The target is a DUF7054 domain-containing protein from Arachis, possibly a single domain of it, with the sequence: MGGSVSSPGGSLKKSECGVGPTKMLLKVTVENSLGAIQVLMRPEDTVADLIKAVLSIYAYEKRRPPLKDTPPHSYDLHYSPFTLQSLNPNDKLKNLGSRNFFLCSRPPTF

The starting design is an 88-residue minibinder: NNNEYELSEDELAIIFDYVYEAGEKGKDIDEVFDEVKKELPKSPKVEKYLKKSKKAFKKGGIKAFKEFFKSNEIGYKIVELYEKILNQ

Predicted complex (target, then binder):
């Protein structure tokens, strides 16, 4: 343990804020699709941001089966295919405690 | 599984997220590995792995660390994927 002088105020100590990661490697399995999508995100990105990124990569890579033209808010993110509760779209990725997720569409409201 | 040395995919990804750019960004490697340790479960397997991987980094930088990290199949896939994404 490096011993340092503790001060109740005063000097600027910004160097310690730089040790955390700037990117997070995440793995998202898409319902009914082969192979997961893996993506680098920032810890400050949200669940909504991750959904958009995954859908964009899925389309760009021409993954099968093609997703229908549905908006990103029609999709839910879960911790796994076995977890009933979806994640809050506004939650930040750094706070989720997982690097593996499951993406599925909501059934349409008739 | 009786192989007590293997970390989970999540644990390995967390380690790599912290370390892959640490040398190029001029981060203090001791602080980086201390922070990684806080984010991982406290277990003898994790502590042993972090000690060995930190030693590899101190001896030969990111190249030696990657070589150690790639010694298992999950670690190999993580490194390969990171480099693929960053080359896009």
């Amino acid at each position: 343990m490096g011993g340092s002088v503790s001060s109740p105020g005063g000097s600027l100590k910004k160097s310690e804020c730089g040790v955390g990661p700037t990117k997070m490697l995440l793995k998202v399995t898409v319902e009914n699709s082969l192979g997961a999508i893996q993506v680098l995100m920032r810890p400050e990105d949200t669940v909504a941001d991750l959904i958009k990124a995954v859908l964009s990569i899925y389309a760009y890579e021409k993954r099968r089966p093609p997703l229908k033209d549905t908006p990103p808010h029609s999709y839910d993110l879960h911790y796994s295919p076995f977890t009933l509760q979806s994640l809050n779209p506004n939650d930040k990725l750094k706070n989720l405690g997982s690097r593996n997720f499951f993406l599925c569409s909501r059934p349409p409201t008739f | 599984n009786n192989n007590e040395y293997e970390l989970s995919e999540d644990e390995l990804a967390i380690i790599f997220d912290y370390v892959y750019e640490a040398g190029e960004k001029g981060k203090d490697i001791d602080e980086v590995f201390d922070e990684v340790k806080k984010e991982l479960p406290k277990s003898p397997k994790v502590e042993k792995y972090l000690k060995k991987s930190k030693k590899a980094f101190k001896k030969g930088g990111i190249k030696a660390f990657k070589e150690f990290f790639k010694s298992n199949e999950i670690g190999y896939k993580i490194v390969e994927l990171y480099e693929k994404i960053l080359n896009q």

The site on the target comprises a loop from C17 to K23, strand residues M24, L25, K27 and Q38 to L40, and a stretch from K94 to N100 that includes R99. The binder meets it with helices 1, 2 and 5 and a loop. All structures and binding effects described here come from computation, and none from experiment. Each variant is made from, and compared with, the best design so far, called the incumbent.

## Variant 1

The edits are E21->D + K27->R + K77->E. Binder E21 hydrogen-bonds to target T22, binder K27 lies against target G18 and bonds to the G20 backbone, and binder K77 has no steady contact. The variant underperforms in silico. D21 still holds T22 and binder I78 reaches target L25, but R27 only grazes V19 and G20. The lost backbone bond may contribute, though the edits cannot be separated.

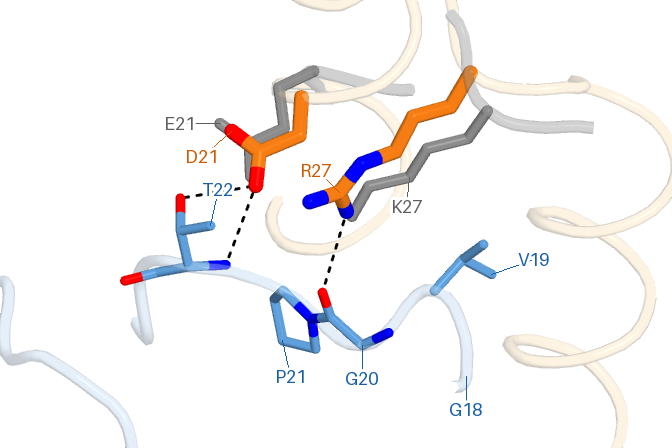
K27->R and E21->D beside target G18 to T22, with old side chains in gray, new ones in orange and target residues in blue. Dashes in these pictures mark polar contacts in a single prediction; the text counts only contacts that most of the models share.

## Variant 2

Y20->W + V32->P alters a helix 1 residue with no lasting target contact and a helix 2 residue that brushes target V19. The pair is predicted to be very harmful. W20 and P32 make only marginal contact, and binder K27 loses its bond to the target G20 backbone. Proline lacks the amide hydrogen that a helix needs, so distortion of helix 2 is one possible cause.

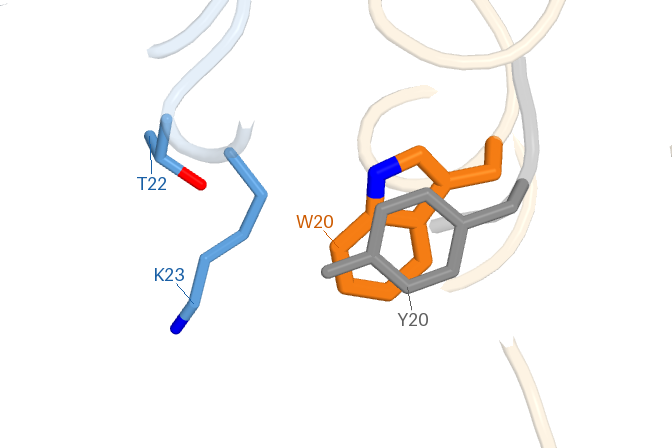
Y20->W near target T22 and K23.

## Variant 3

In Y18->T + L81->I, the original tyrosine rests on target G20 and P21, and the leucine on target L25 and Q38. The variant underperforms badly in silico, and no reliable complex emerges. Threonine cannot cover a proline as an aromatic ring can, and both new residues are β-branched, which suits helices less well. Either edit could be responsible.

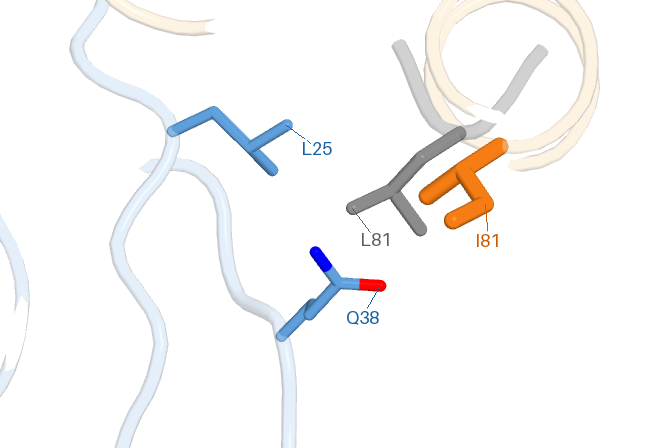
L81->I with target L25 and Q38.

## Variant 4

L86->H replaces a helix 5 leucine that sits against target L40. This single edit is predicted to be strongly harmful. H86 only skims target K23 and L40, the binder shifts, and its L81 leaves target L25. A flat, polar ring is probably a poor partner for L40, and the disturbance appears to spread along the helix.

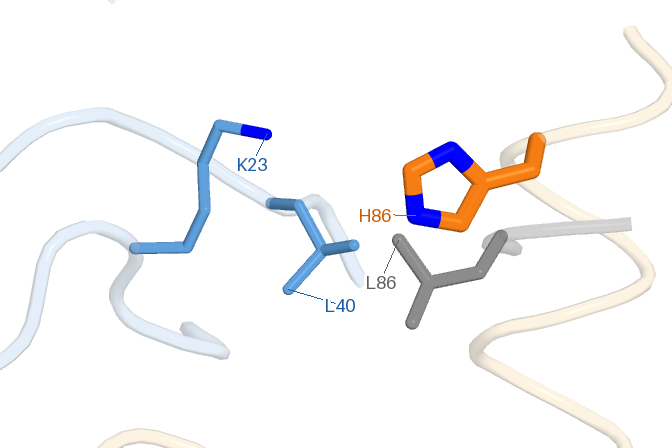
L86->H beside target K23 and L40.

## Variant 5

This variant carries D10->E + K27->N + L81->K. Binder D10 hydrogen-bonds to target N100, binder K27 contacts target G18 and G20, and binder L81 touches target L25 and Q38. In silico it underperforms by a wide margin, and its placement is uncertain. Asparagine may be too short to reach the loop, and lysine brings charge next to L25, but neither effect is isolated.

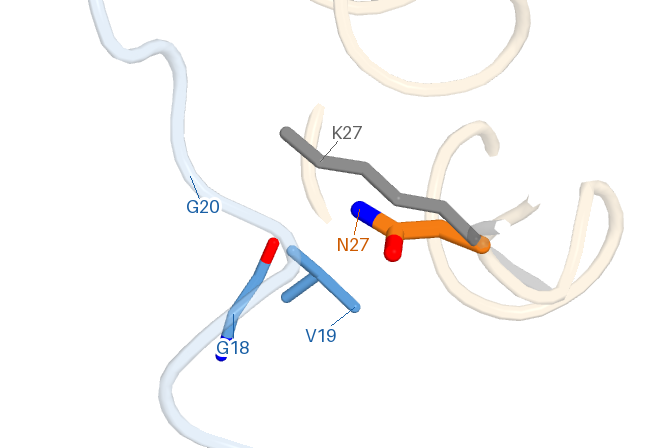
K27->N with target G18, V19 and G20, the variant overlaid on the earlier design's pose.

## Variant 6

The edits are D17->E + E21->L + L81->I. Binder D17 lies against target K23 and M24, hydrogen-bonds to the L25 backbone and forms a salt bridge with R99. Binder E21 bonds to target T22, and L81 meets target L25 and Q38. The combination is predicted to be very harmful, with no dependable binding mode. Lengthening residue 17 may misplace its carboxylate, and leucine at 21 has no side-chain group for hydrogen bonding.

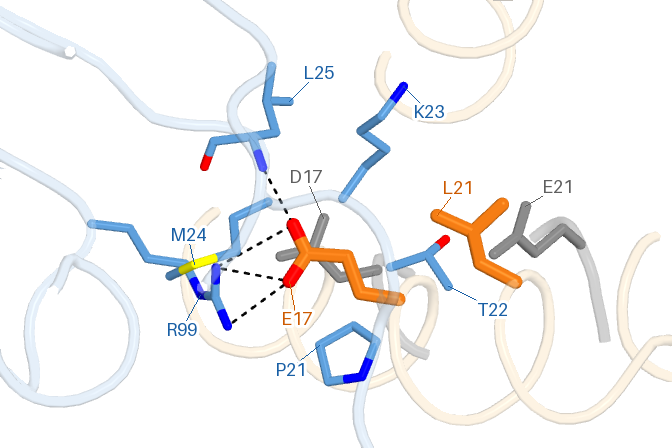
D17->E and E21->L with target P21 to L25 and R99.

## Variant 7

D17->N turns the aspartate that links the target's L25 backbone and R99 into an amide of similar size. The variant underperforms severely in silico, and the model cannot settle on a pose. Since shape changes little, the carboxylate itself seems to matter. Asparagine cannot form a salt bridge, and it trades an accepting oxygen for a donor group.

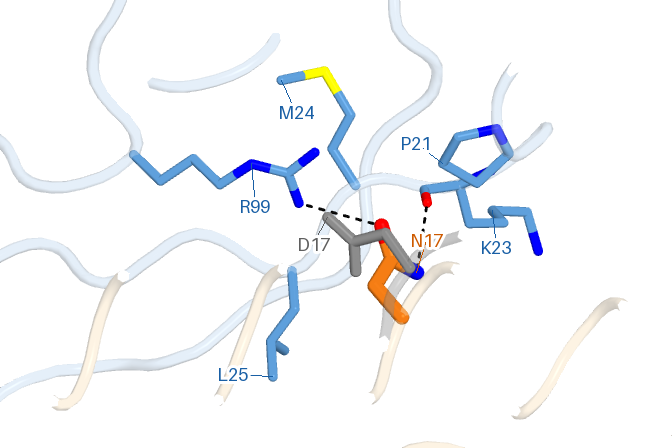
D17->N among target P21, K23, M24, L25 and R99.

## Variant 8

D17->E + Y18->F changes the same aspartate and the tyrosine covering target G20 and P21. These edits are predicted to be highly harmful, and no trustworthy complex results. Both charge and ring are retained, which suggests a need for the exact reach of aspartate, for the tyrosine hydroxyl, or for both.

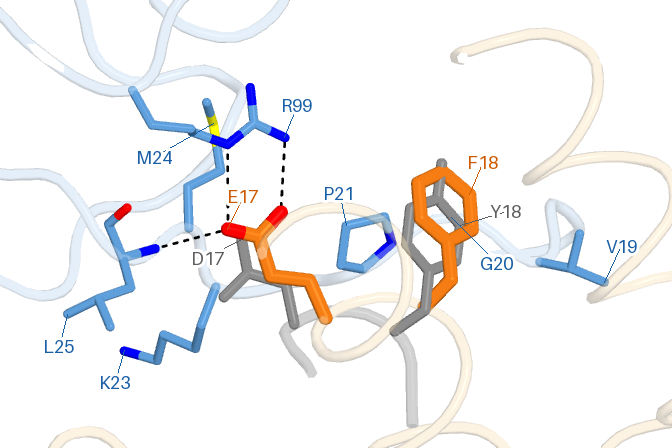
D17->E and Y18->F with target V19 to P21, K23 to L25 and R99.

## Variant 9

In K27->R + I85->L, the binder's lysine contacts target G18 and the G20 backbone, and its isoleucine touches target L40. The variant outperforms the starting design in silico and becomes the incumbent, carrying both edits forward. R27 lies along target V19 and keeps the G20 bond, unlike in variant 1. L85 reaches target V39 as well as L40. Broader coverage of the loop, the strand or both probably explains the gain.

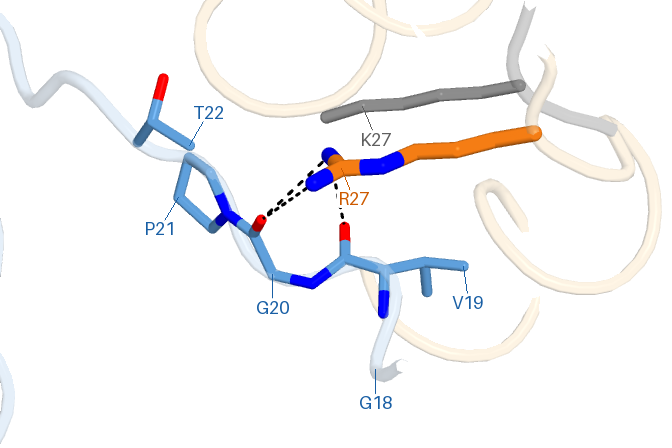
K27->R beside target G18 to T22.

## Variant 10

E4->P + L81->E combines a loop residue that makes no steady contact with the leucine next to target L25 and Q38. The result is predicted to be very harmful, and the binder finds no well-defined position. A carboxylate beside the nonpolar L25 could be costly, although an effect of the proline cannot be excluded.

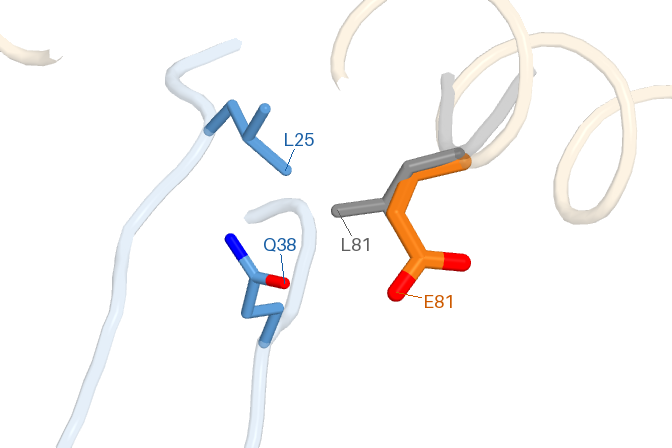
L81->E with target L25 and Q38, the variant overlaid on the earlier design's pose.

## Variant 11

The edits are E9->L + E31->D + L86->M. Binder E9 forms a salt bridge with target K27, while binder E31 and L86 lean on target V19 and L40, respectively. The variant underperforms heavily in silico and yields no credible pose. Leucine cannot pair with the lysine's charge, and aspartate offers V19 less carbon surface, but the blame cannot be apportioned.

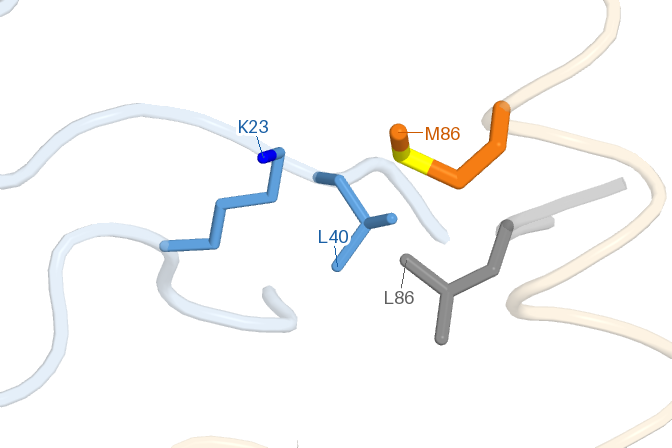
L86->M near target K23 and L40.

## Variant 12

E21->D is now made alone. In the incumbent, binder E21 rests against target T22 and hydrogen-bonds to it, including to its backbone. The edit is predicted to be strongly harmful. D21 touches target P21 and T22 and still bonds to T22, though not to the backbone. Elsewhere, binder V32 loses target V19, and binder E39 loses its salt bridge with target R99. The shorter side chain may reach T22 only by changing how the binder sits.

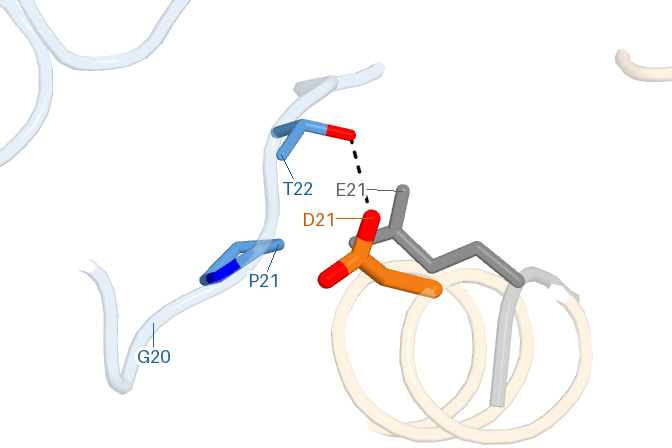
E21->D with target G20, P21 and T22.

## Variant 13

E39->T + L85->I replaces the helix 2 glutamate paired with target R99 and the leucine spanning target V39 and L40. In silico, the variant underperforms the incumbent by a large margin. T39 makes no lasting contact, and I85 touches only L40. The starting design also has isoleucine here, so the missing salt bridge is a plausible additional cost.

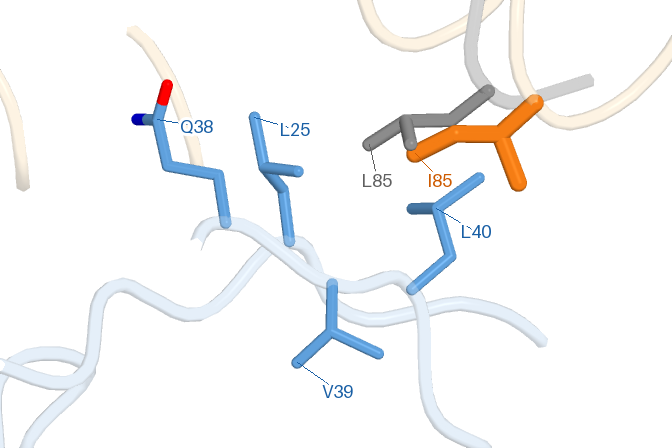
L85->I with target L25 and Q38 to L40.

## Variant 14

In E35->G + L85->E, the original glutamate lies against target V19 and the leucine against target V39 and L40. The pair is predicted to be very harmful. G35 has no steady contact, and E85 retains only L40. Binder R27 loses its G20 bond and E31 leaves V19, while binder Y82 moves from target L25 to K23 and I78 picks up L25. Glycine may loosen helix 2, and glutamate probably suits the nonpolar strand poorly.

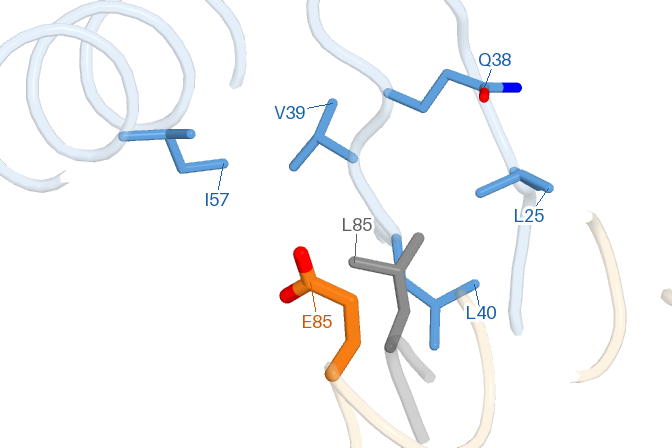
L85->E with target L25, Q38 to L40 and I57.

## Variant 15

The edits are A13->T + A56->L + K77->E. Binder A13 makes slight contact with target L25, and the other two have no steady target partner. The set is predicted to be helpful, and all three edits pass into the new incumbent. T13 fits against target L25 and R99, and binder D10 gains a hydrogen bond to target S98. Threonine plausibly fills space that alanine leaves open, but L56 and E77, though still without target contacts, could contribute indirectly.

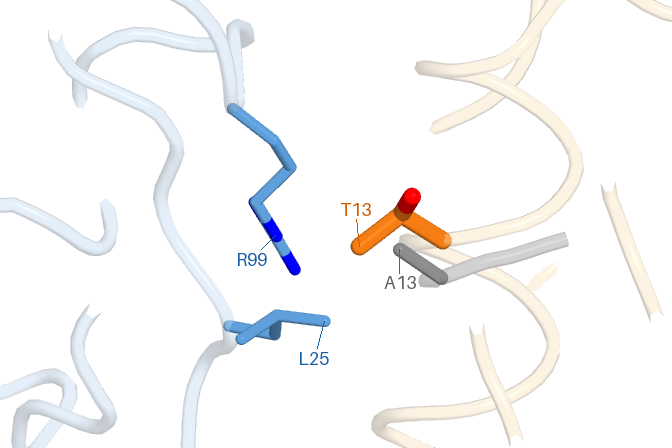
A13->T with target L25 and R99.

## Variant 16

E9->M + Y18->D changes the binder residues that pair with target K27 and cover target G20 and P21. The variant underperforms markedly in silico, with no convincing docked arrangement. It gives up both a charge pair and an aromatic surface, and either loss might account for the result.

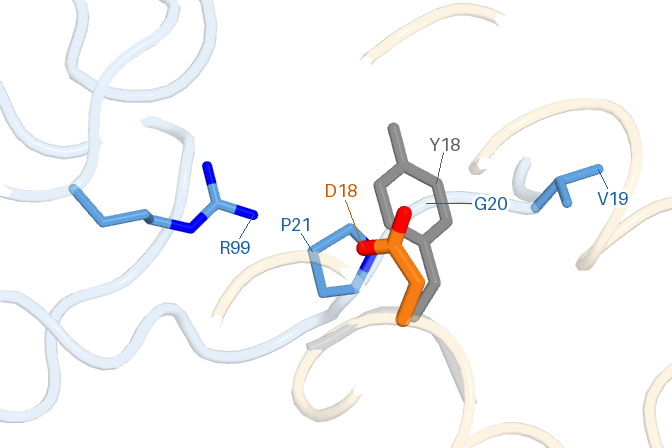
Y18->D with target V19 to P21 and R99.

## Variant 17

Y18->E + L86->K puts charges in place of the tyrosine on target G20 and P21 and the leucine on target L40. The edits are predicted to be highly harmful. E18 touches P21 and forms a salt bridge with target R99, but K86 scarcely reaches L40. Binder A22 and L85 gain contacts with target P21 and Q38, respectively, while binder E21 and R27 lose their bonds to the target loop's backbone. The new salt bridge apparently does not offset the poorer fit.

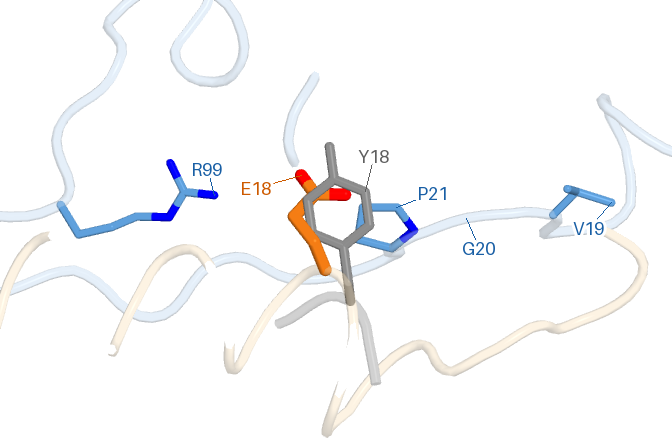
Y18->E with target V19 to P21 and R99.

## Variant 18

Y82->R replaces a helix 5 tyrosine that, in the incumbent, covers target L25 and L40 and hydrogen-bonds to the K23 backbone. The variant underperforms sharply in silico. R82 keeps only L40, although binder E21 now touches target P21 and bonds to the K23 backbone. The ring probably bridges the two leucines in a way that a flexible, charged side chain cannot.

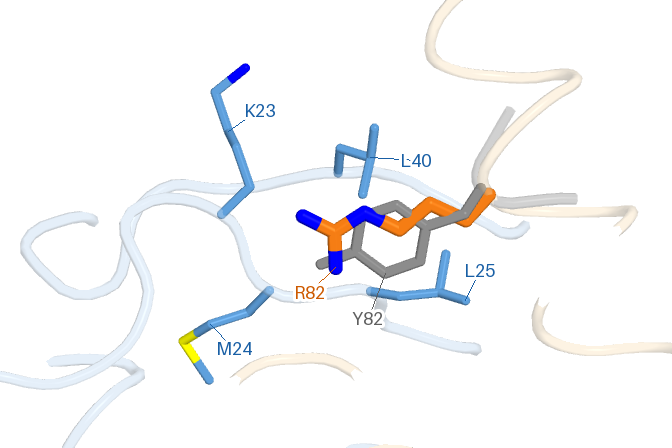
Y82->R with target K23 to L25 and L40.

## Variant 19

L81->S shortens the binder residue that lies against target L25 and Q38. The edit is predicted to be helpful and is retained. S81 still touches L25 and now hydrogen-bonds to Q38. Binder L85 also reaches Q38, and binder D10 settles against target S98. A small hydroxyl side chain seems to complement the glutamine and leave room for its neighbor. Isoleucine, lysine and glutamate here are all larger, though each is tested only alongside other edits.

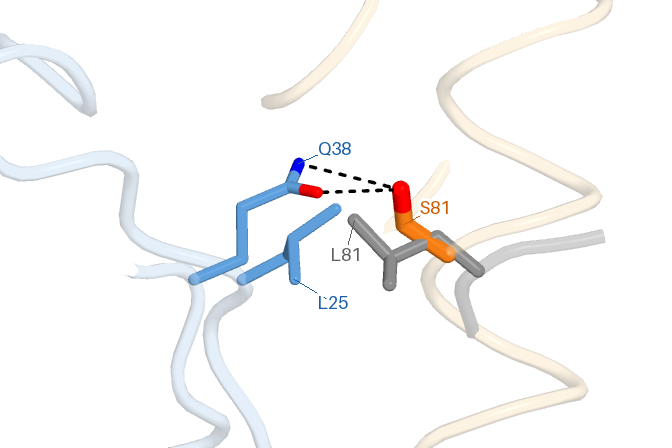
L81->S with target L25 and Q38.

## The final design

Variant 19 is the best design overall. It carries A13->T + K27->R + A56->L + K77->E + L81->S + I85->L and far outperforms the starting design in silico, with a confidently predicted interface.

Its sequence is: NNNEYELSEDELTIIFDYVYEAGEKGRDIDEVFDEVKKELPKSPKVEKYLKKSKKLFKKGGIKAFKEFFKSNEIGYEIVESYEKLLNQ

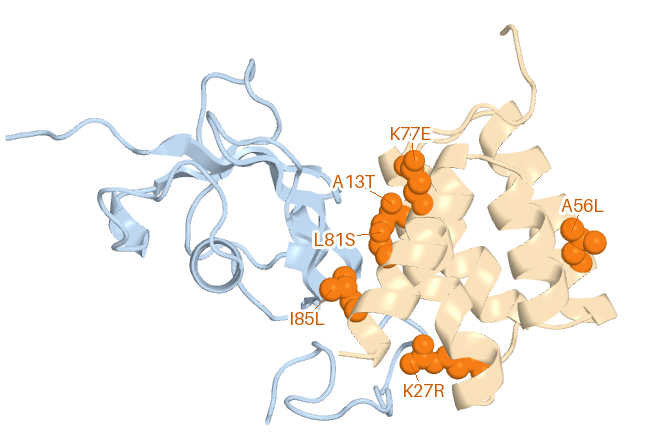
The final complex, with the target in pale blue, the binder in pale orange and side chains that differ from the start as orange spheres.

## What the target favors

The predictions favor a binder that surrounds target R99 with acids while bonding to exposed backbone. Binder D17 does both, and even asparagine in its place is predicted to be very harmful. Binder E39 adds a salt bridge to R99, T13 and I14 lie against it, and D10 bonds to target S98 to N100. Binder E9 pairs with target K27.

Along the target's V19 to T22 loop, the favored side chains are tyrosine at binder position 18, glutamate rather than aspartate at 21, and a long hydrogen-bond donor such as arginine at 27. Binder E31, V32 and E35 enclose V19. Evidence for positions 18 and 27 comes only from combined edits.

Over target L25, V39 and L40, the predictions favor tyrosine at binder position 82 and leucines at 85 and 86, with a small polar serine at 81 facing target Q38. They argue against charged or polar replacements at 82, 85 and 86, against neutralizing D17 or shortening E21, and, more tentatively, against lengthening D17 or placing proline or glycine in helix 2.